Client: This site poses a mixed chemical problem. It is crowded with arginines, so it calls for negative charge, yet beside them lies a patch of leucine, proline and tyrosine that calls for greasy and aromatic contact. A small binder has to serve both at once. The target is a thermonuclease family protein from Alphaproteobacteria, possibly one domain of it, and the binder is a 68-residue helical minibinder.
Target sequence: MTRHLPFLALAACTPAPPAMAQAEPLADCRITDGDTIRCGDERIRLLGIDAPELPGHCRQGRDCVEGDPYASTETLRRAMQGRLTIARAGTDRYGRTLAVVYADGVNLSCAQIEAGQAEYVERWDNGGMVARDCPGVR
Starting binder sequence: SLEAALRRLRSRIRNDDDWDAVVLELDDYLFELEEAEAAENGDEDTEETFRRFYDAREAAYAALNSLQ

Predicted complex (target, then binder):
Amino acid sequence: MTRHLPFLALAACTPAPPAMAQAEPLADCRITDGDTIRCGDERIRLLGIDAPELPGHCRQGRDCVEGDPYASTETLRRAMQGRLTIARAGTDRYGRTLAVVYADGVNLSCAQIEAGQAEYVERWDNGGMVARDCPGVR
Amino acid sequence: SLEAALRRLRSRIRNDDDWDAVVLELDDYLFELEEAEAAENGDEDTEETFRRFYDAREAAYAALNSLQ
């Protein structure tokens, strides 16, 4: 019914390594806001999402995500309980790590989107690492 | 001190420095203050403790943002 195209292509498309399988342990983390955490000296920006900004982060005249920054931040704080792992995807020009972070296997970018506490931003989702874990964001 | 840090950062904004860089520097400073306070007080990761730190962050960012 839906298999007419890709017997070999299915195998080729399927083996792309999932970000979780390459994830490394992460510890000593504290939350900055609804899409940013800091673990020791590493500042981590959660891949593919944009959360409501604390007042100082959203300069007047900029397009900023609507919502309650406290609720977004507290939601992430609760979601990041458990064993944390990270799959790093790059760095931004300020030295923040761009990454997917998992808490007990749950993609935290997906958790924030599904809770309504962050927006999906496709151009920030390097290689579709977020969309693979929560495909409904497309 | 936080007040002295805010004066320095507000001065950089007046000199047309990159806003995002200034805010990230404040983030780092606040993180260090919160870490030191939590260690001194034996604070646990509770909603009450988080709310206290969050309110202080919001006040600091509001003070920085008042230059816009």
């Amino acid at each position: 019914m839906t298999r007419h195209l890709p017997f070999l292509a299915l195998a080729a498309c399927t083996p792309a390594p999932p970000a979780m399988a390459q994830a490394e342990p992460l510890a000593d983390c504290r939350i900055t806001d609804g899409d940013t955490i800091r673990c020791g000296d590493e500042r981590i920006r959660l891949l593919g999402i944009d959360a409501p900004e604390l007042p100082g982060h959203c300069r007047q005249g900029r397009d900023c995500v609507e919502g309650d920054p406290y609720a977004s931040t507290e939601t992430l704080r609760r979601a990041m309980q458990g064993r944390l792992t990270i799959a790093r995807a790059g760095t931004d020009r300020y030295g923040r790590t761009l990454a997917v972070v998992y808490a007990d296997g749950v993609n935290l970018s997906c958790a924030q989107i599904e809770a309504g506490q962050a927006e999906y931003v496709e151009r920030w989702d390097n290689g579709g690492m977020v969309a693979r874990d929560c495909p409904g964001v497309r | 001190s936080l007040e002295a840090a805010l004066r320095r950062l507000r001065s950089r904004i007046r000199n047309d420095d990159d806003w995002d860089a200034v805010v990230l520097e404040l983030d780092d400073y606040l993180f260090e203050l919160e870490e030191a306070e939590a260690a001194e007080n034996g604070d646990e990761d509770t909603e009450e403790t988080f709310r206290r730190f969050y309110d202080a962050r919001e006040a600091a960012y509001a003070a920085l943002n008042s230059l816009q």
How does the starting binder divide the work?

Consultant: Mostly between two helices. On helix 2, the binder's Asp18, Asp28, Glu32 and Glu34 form salt bridges with target arginines, Asp27 hydrogen-bonds to the target's His57, and Trp19 lies against Arg59. On helix 3, Phe50, Tyr54 and Tyr61 cover the greasier patch around the target's Leu54, Tyr70 and Thr73. In the loop between, Asp45 pairs with Arg77. Keep in mind that the structures and the binding outcomes are all computer estimates; nothing here has been measured.

Client: The first round pairs V23I on helix 2 with A62L on helix 3. Would this variant be preferred over the parent sequence for engaging the target?

Consultant: No; neither is predicted to bind better, so the parent sequence stays. Ile23 keeps Val23's contact with the target's His57, and Leu62 adds one with Pro55 where Ala62 had none. The binder's Asp27 loses its hydrogen bond to His57, which may offset the added greasy contact.

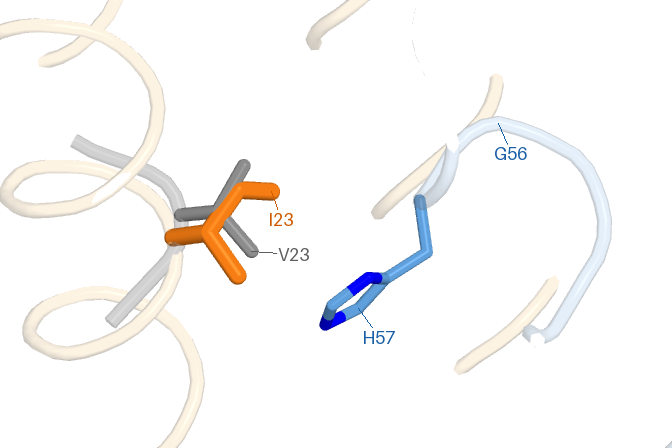
Close-up of V23I, with the old side chain in gray, the new one in orange and the target's Gly56 and His57 in blue. Throughout, dashed lines are the polar contacts of just the one model drawn; the text follows the consensus of the predictions, so the two can differ.

Client: Next is D27L, alone, in the middle of helix 2. Is it likely to be harmful to binding?

Consultant: Yes, severely harmful by prediction, and the parent sequence stays. Asp27 hydrogen-bonds to the target's His57, and leucine's side chain cannot. That loss is a plausible cause, but the model settles on no reliable placement for the variant, so there are no new contacts to compare.

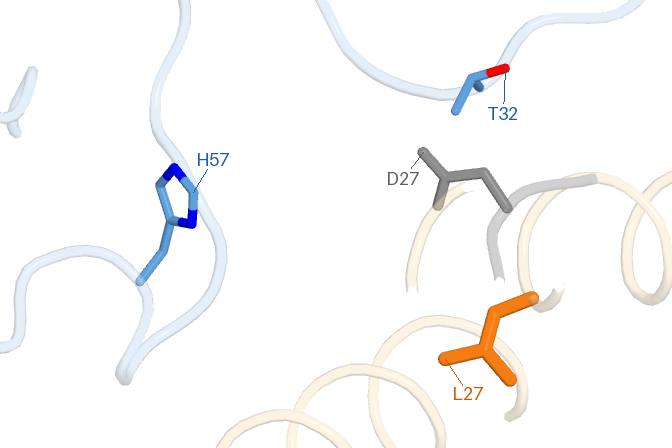
Close-up of D27L beside the target's Thr32 and His57.

Client: Now two swaps together: D45E in the loop and R51Y on helix 3. Does the binder hold onto the target any differently?

Consultant: Yes, it is predicted to lose hold by a wide margin, and the parent sequence is kept. Asp45 starts with a salt bridge to the target's Arg77 and a hydrogen bond to Gln81, while Arg51 rests on Tyr70. Glutamate keeps the charge but is longer, which may suit this spot less well. Again the modelled pose is too uncertain to show what changes, and the pair can't be separated.

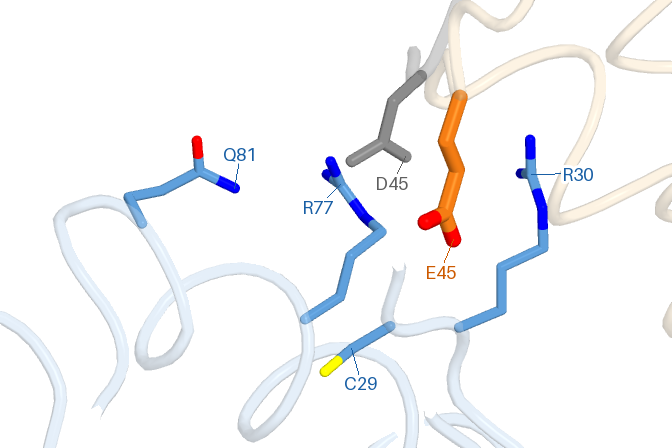
Close-up of D45E with the target's Cys29, Arg30, Arg77 and Gln81.

Client: I'm tempted to drop T46W, a single loop swap, from the panel. Would that mean missing a better binder?

Consultant: No, drop it; predicted binding declines, and the parent sequence stands. Thr46 hardly meets the target, whereas Trp46 lies against Arg77. In the same model, neighboring Asp45 loses its salt bridge with that arginine. The bulky ring may be displacing a charge pair worth more than the contact it brings.

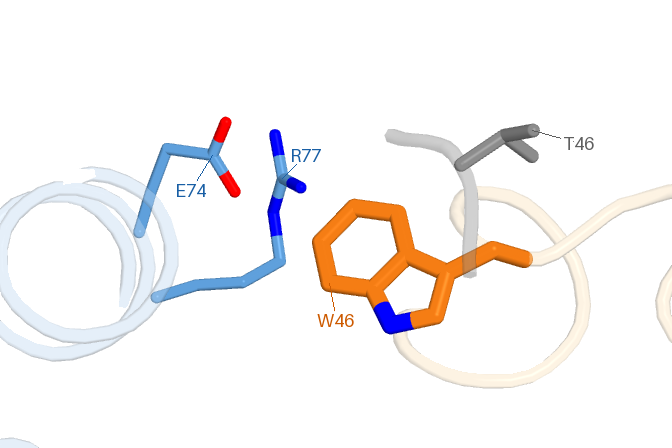
Close-up of T46W with the target's Glu74 and Arg77.

Client: Estimate whether E32D on helix 2 plus E58V on helix 3 improves, impairs or maintains binding.

Consultant: It likely improves binding, so this pair becomes the new parent sequence. Asp32 keeps Glu32's salt bridge with the target's Arg38 and is no longer close to the like-charged Asp41. Val58 still touches Pro55, now with a greasy side chain, a more natural match for proline than a charged one. Which swap matters more is open at this point.

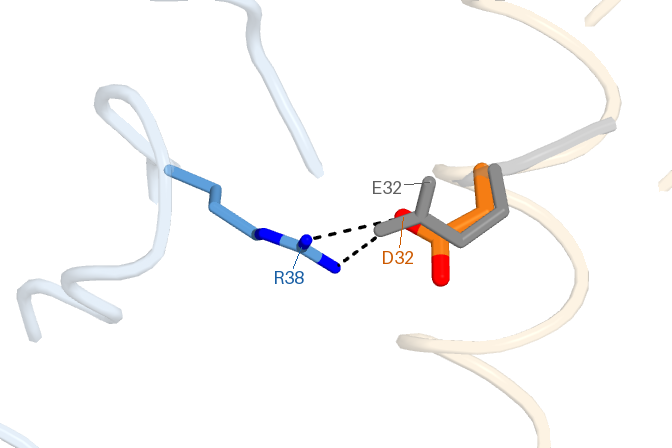
Close-up of E32D with the target's Arg38.

Client: On that new parent, D27L returns, this time with D45Y. Does the variant gain or lose affinity?

Consultant: It is predicted to lose affinity, so the parent sequence is unchanged. Leu27 keeps a contact with the target's Thr32 but gives up the hydrogen bond to His57. Tyr45 reaches Arg30, Ile31 and Arg77, yet the salt bridge between Asp45 and Arg77 is gone. New surface contact probably doesn't repay the lost polar pairing, though the two swaps can't be told apart here.

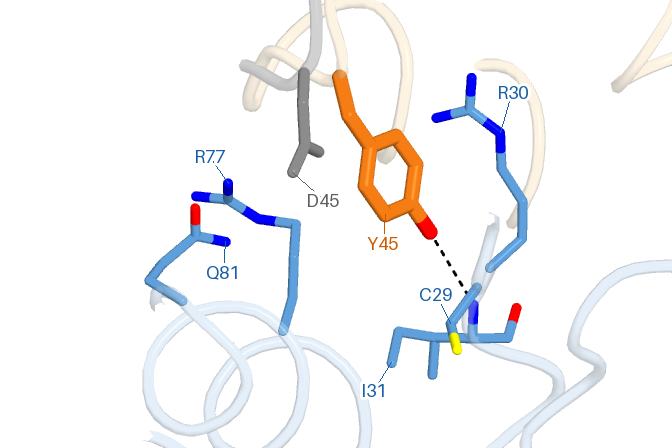
Close-up of D45Y with the target's Cys29, Arg30, Ile31, Arg77 and Gln81.

Client: Y54H comes alone, on helix 3. Would it be preferred over the parent sequence?

Consultant: No, the parent sequence is predicted to bind far better, and it stays. Tyr54 touches the target's Leu54, Pro69 and Tyr70 and hydrogen-bonds to Tyr70's backbone. His54 keeps only the contact with Tyr70. The smaller, more polar ring probably covers this patch poorly.

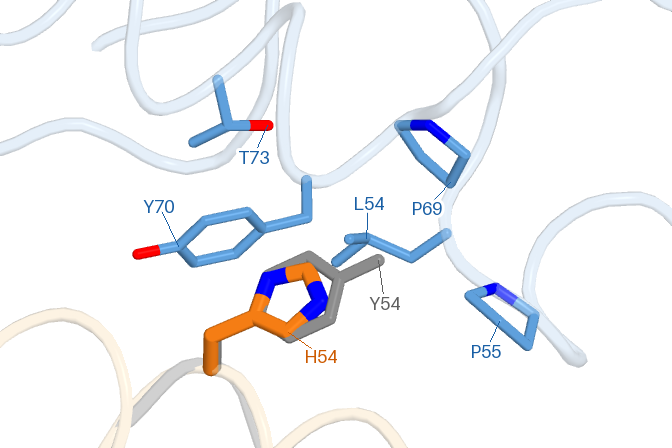
Close-up of Y54H with the target's Leu54, Pro55, Pro69, Tyr70 and Thr73.

Client: Then E35A on helix 2 with V58E, which puts the original glutamate back on helix 3. Is this pair likely to be harmful?

Consultant: Yes, likely harmful by prediction, and the parent sequence remains. Residue 35 grazes the target's Arg30 before and after, though alanine removes a negative charge near it. Glu58 only skims Pro55, where Val58 makes fuller contact. That hints that valine contributes to the earlier gain, but E35A could share the blame.

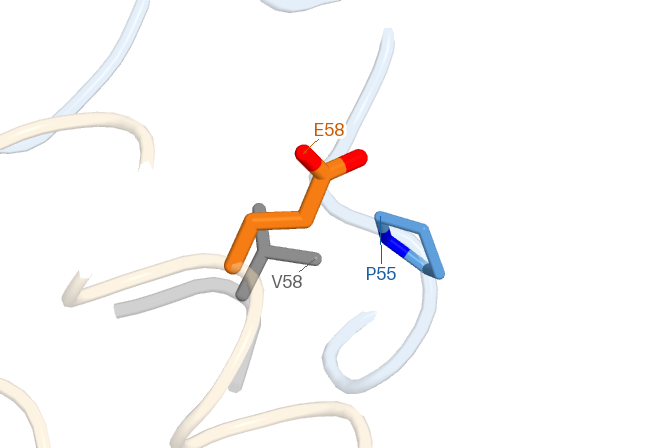
Close-up of V58E with the target's Pro55.

Client: Y54H comes back with F50L, one helical turn away. Does the binder hold on any differently?

Consultant: Not really; the prediction is about the same as for the parent sequence, which is kept. Leu50 touches only Thr73 and Arg77, fewer target residues than Phe50 does. His54 now meets Leu54, Tyr70 and Thr73 and hydrogen-bonds to Thr32's backbone. Since Y54H alone looks so costly, the smaller Leu50 may be offsetting it, perhaps by leaving more room.

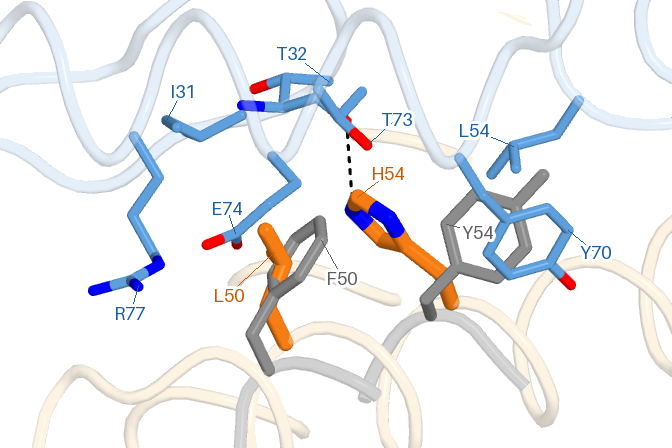
Close-up of Y54H and F50L with the target's Ile31, Thr32, Leu54, Tyr70, Thr73, Glu74 and Arg77.

Client: I'm tempted to drop V23I with D32E, which restores the original glutamate at 32. Would that mean missing a better binder?

Consultant: No, it is expected to bind about the same, and the parent sequence stays. Ile23 touches the target's His57 just as Val23 does. Glu32 keeps the salt bridge with Arg38, though it again sits near the like-charged Asp41. Either acid seems to serve here, which makes E32D a less likely source of the earlier gain than E58V.

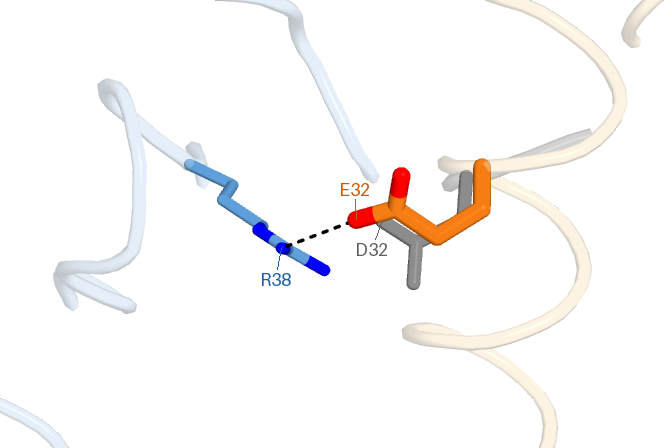
Close-up of D32E with the target's Arg38.

Client: Estimate the effect of E34W on helix 2 with Y61F on helix 3: improves, impairs or maintains?

Consultant: It likely impairs binding, so the parent sequence holds. Trp34 lies against the target's Arg30 but cannot replace Glu34's salt bridge with it. Phe61 still meets Gly56 and His57 but loses Leu54. The missing charge pair is one plausible reason; the round doesn't isolate either swap.

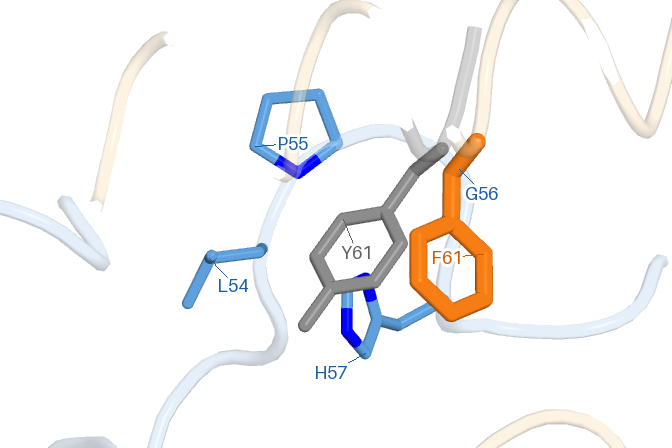
Close-up of Y61F with the target's Leu54, Pro55, Gly56 and His57.

Client: Next, L24M on helix 2 with F50L, this time with Tyr54 left in place. Does affinity go up or down?

Consultant: It is predicted to go up, and this pair joins the parent sequence. Met24 keeps the same contacts with the target's Tyr94 and Arg96. Leu50 still covers Thr73, Glu74 and Arg77 while giving up Ile31 and Tyr70. Fewer contacts with a better outcome may mean that the smaller side chain fits more easily, but L24M could also contribute.

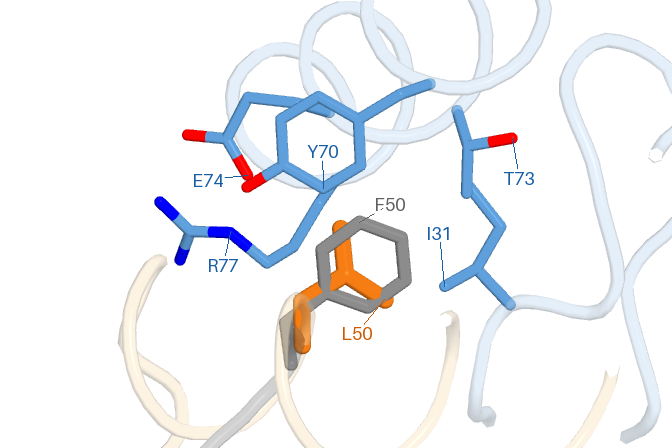
Close-up of F50L with the target's Ile31, Tyr70, Thr73, Glu74 and Arg77.

Client: From this parent, W19E on helix 2 goes with R51L on helix 3. Would the variant be preferred?

Consultant: No, the parent sequence is predicted to bind far better and is kept. Trp19 lies on the target's Arg59 and hydrogen-bonds to His57's backbone. Glu19 gains a salt bridge with Arg59 but loses that hydrogen bond and the broad aromatic surface. Leu51 still touches Tyr70, as Arg51 does. The contacts point toward position 19, without proving it.

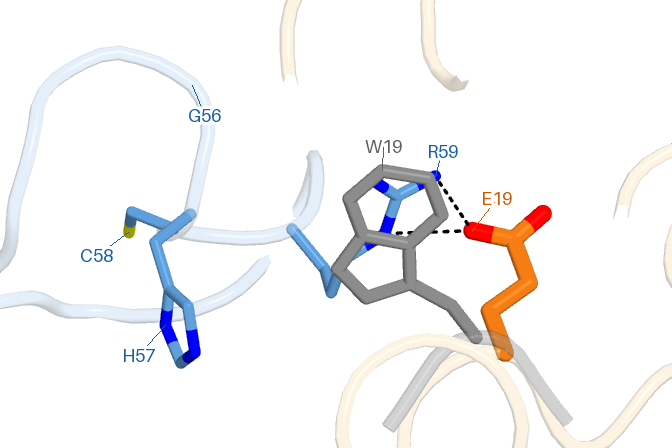
Close-up of W19E with the target's Gly56, His57, Cys58 and Arg59.

Client: Two helix 3 swaps now, E47T and Y54I. Is the combination likely to be harmful?

Consultant: Yes, likely harmful by prediction, so the parent sequence stays. Thr47 trades Glu47's hydrogen bond to the target's Tyr70 for ones to Glu74 and Arg77. Ile54 still meets Leu54 and Tyr70, but it has no polar group to replace Tyr54's hydrogen bond to Tyr70's backbone. That fits the trouble seen with histidine alone, though E47T may add to it.

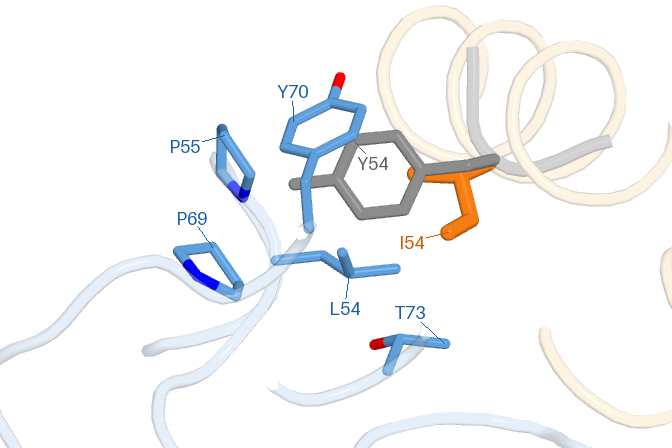
Close-up of Y54I with the target's Leu54, Pro55, Pro69, Tyr70 and Thr73.

Client: W19Y and F31D both fall on helix 2. Does the binder hold on any differently with them?

Consultant: Yes, it is predicted to lose hold, and the parent sequence is retained. Tyr19 still covers the target's Arg59 and hydrogen-bonds to a backbone, now Gly56's. Asp31 gains a salt bridge with Arg43 and a hydrogen bond to Thr32. However, the binder's Arg57 loses its hydrogen bonds to the backbones of Ile31 and Thr32. That loss may outweigh the new charge pair, but the cause can't be assigned to one swap.

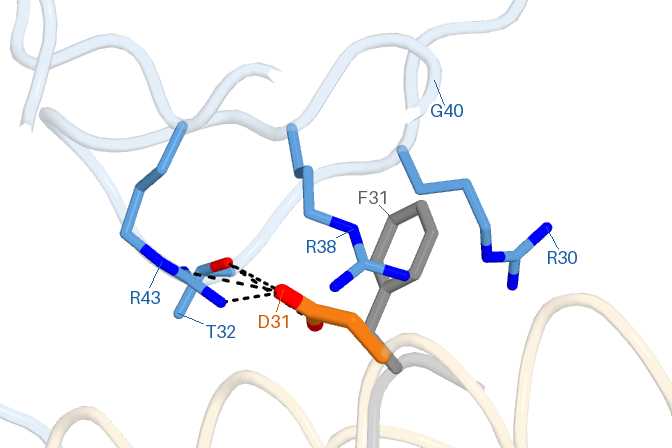
Close-up of F31D with the target's Arg30, Thr32, Arg38, Gly40 and Arg43.

Client: F31L tests the same position alone. If I drop it, do I miss a better binder?

Consultant: Yes, keep it; it is predicted to bind better and becomes the parent sequence. Phe31 touches the target's Arg30 and Arg38, while Leu31 keeps only Arg38. Nearby, Asp16 gains a salt bridge with Arg59, though Asp18 loses its own with Arg93. A smaller greasy residue seems to suit this spot, but the contacts don't fully explain the gain.

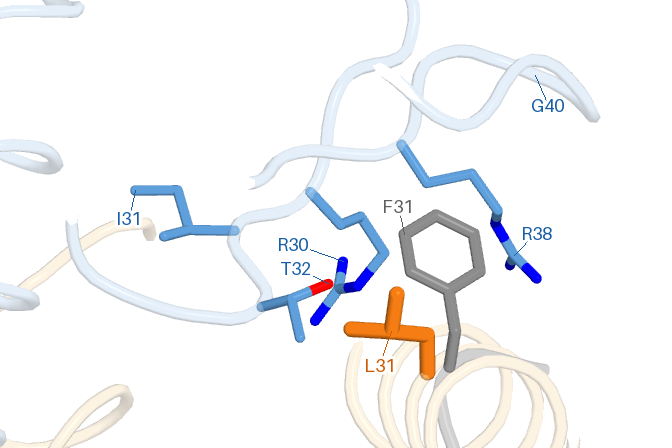
Close-up of F31L with the target's Arg30, Ile31, Thr32, Arg38 and Gly40.

Client: Estimate E34K on helix 2 together with L50E on helix 3: improves, impairs or maintains?

Consultant: It likely impairs binding, and the parent sequence stays. Lys34 brings a positive charge close to the target's Arg77, where repulsion is expected. Glu50 gains a salt bridge with that same arginine but loses Leu50's contacts with Thr73 and Glu74. One new charge pair apparently doesn't cover those costs, whichever swap weighs more.

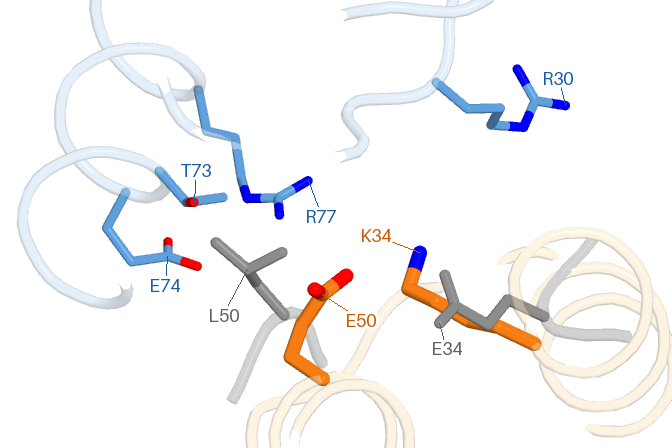
Close-up of L50E and E34K with the target's Arg30, Thr73, Glu74 and Arg77.

Client: And E3M on helix 1 with A21Q on helix 2: does affinity rise or fall?

Consultant: Neither, by prediction, so the parent sequence stands. Residue 3 has no steady contact with the target before or after. Gln21 grazes Arg43 and Tyr94, where Ala21 grazes only Tyr94. Swaps at the margin of the interface have little to change.

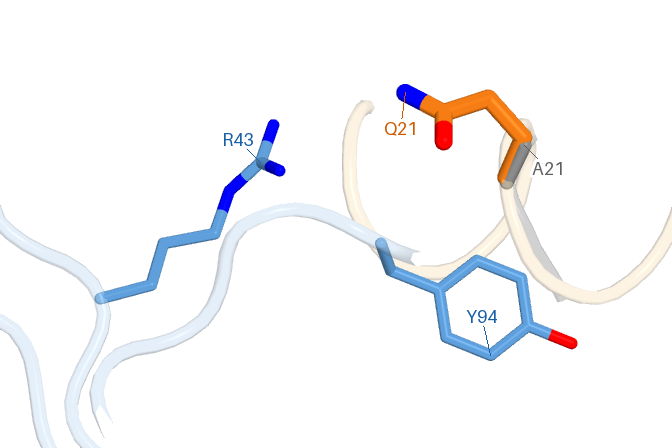
Close-up of A21Q with the target's Arg43 and Tyr94.

Client: That is the last round. Which sequence comes out on top?

Consultant: The parent from the F31L round. It carries L24M, F31L, E32D, F50L and E58V, and it is predicted to bind far better than the starting binder.
Final binder sequence: SLEAALRRLRSRIRNDDDWDAVVMELDDYLLDLEEAEAAENGDEDTEETLRRFYDARVAAYAALNSLQ

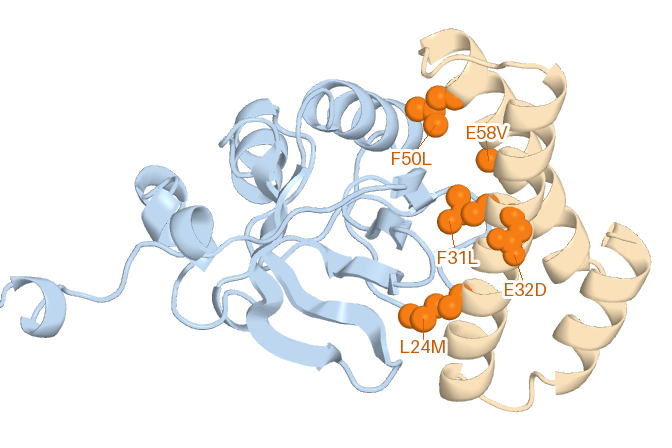
The whole final complex, with the target in pale blue, the binder in pale orange and the side chains that differ from the start shown as orange spheres.

Client: So what does this target want from a binder?

Consultant: The predictions favor acids facing the arginines, with compact greasy or aromatic side chains between them. On helix 2, keep Asp27 for His57, since both rounds with leucine there decline. Asp28 pairs with Arg38 and Arg43 but is never varied. At 32, aspartate and glutamate look interchangeable for Arg38. Keep Trp19 over Arg59 and His57; both replacements fall in losing pairs. At 31, leucine is favored over phenylalanine, and aspartate fares poorly alongside W19Y.

In the loop, Asp45 is the safest partner for Arg77: glutamate and tyrosine both appear in losing pairs, and a tryptophan next door at 46 also hurts. On helix 3, Tyr54 matters for its ring and its hydrogen bond, although Leu50 seems to soften the histidine swap. Leucine at 50 and valine at 58 look favorable, but each arrives with a partner.

Avoid adding positive charge near the arginines, and don't count a new salt bridge or a larger ring as a gain if it costs an established contact. Positions 3, 21 and 23 appear tolerant of the swaps tried, so they are weaker places to look for improvement.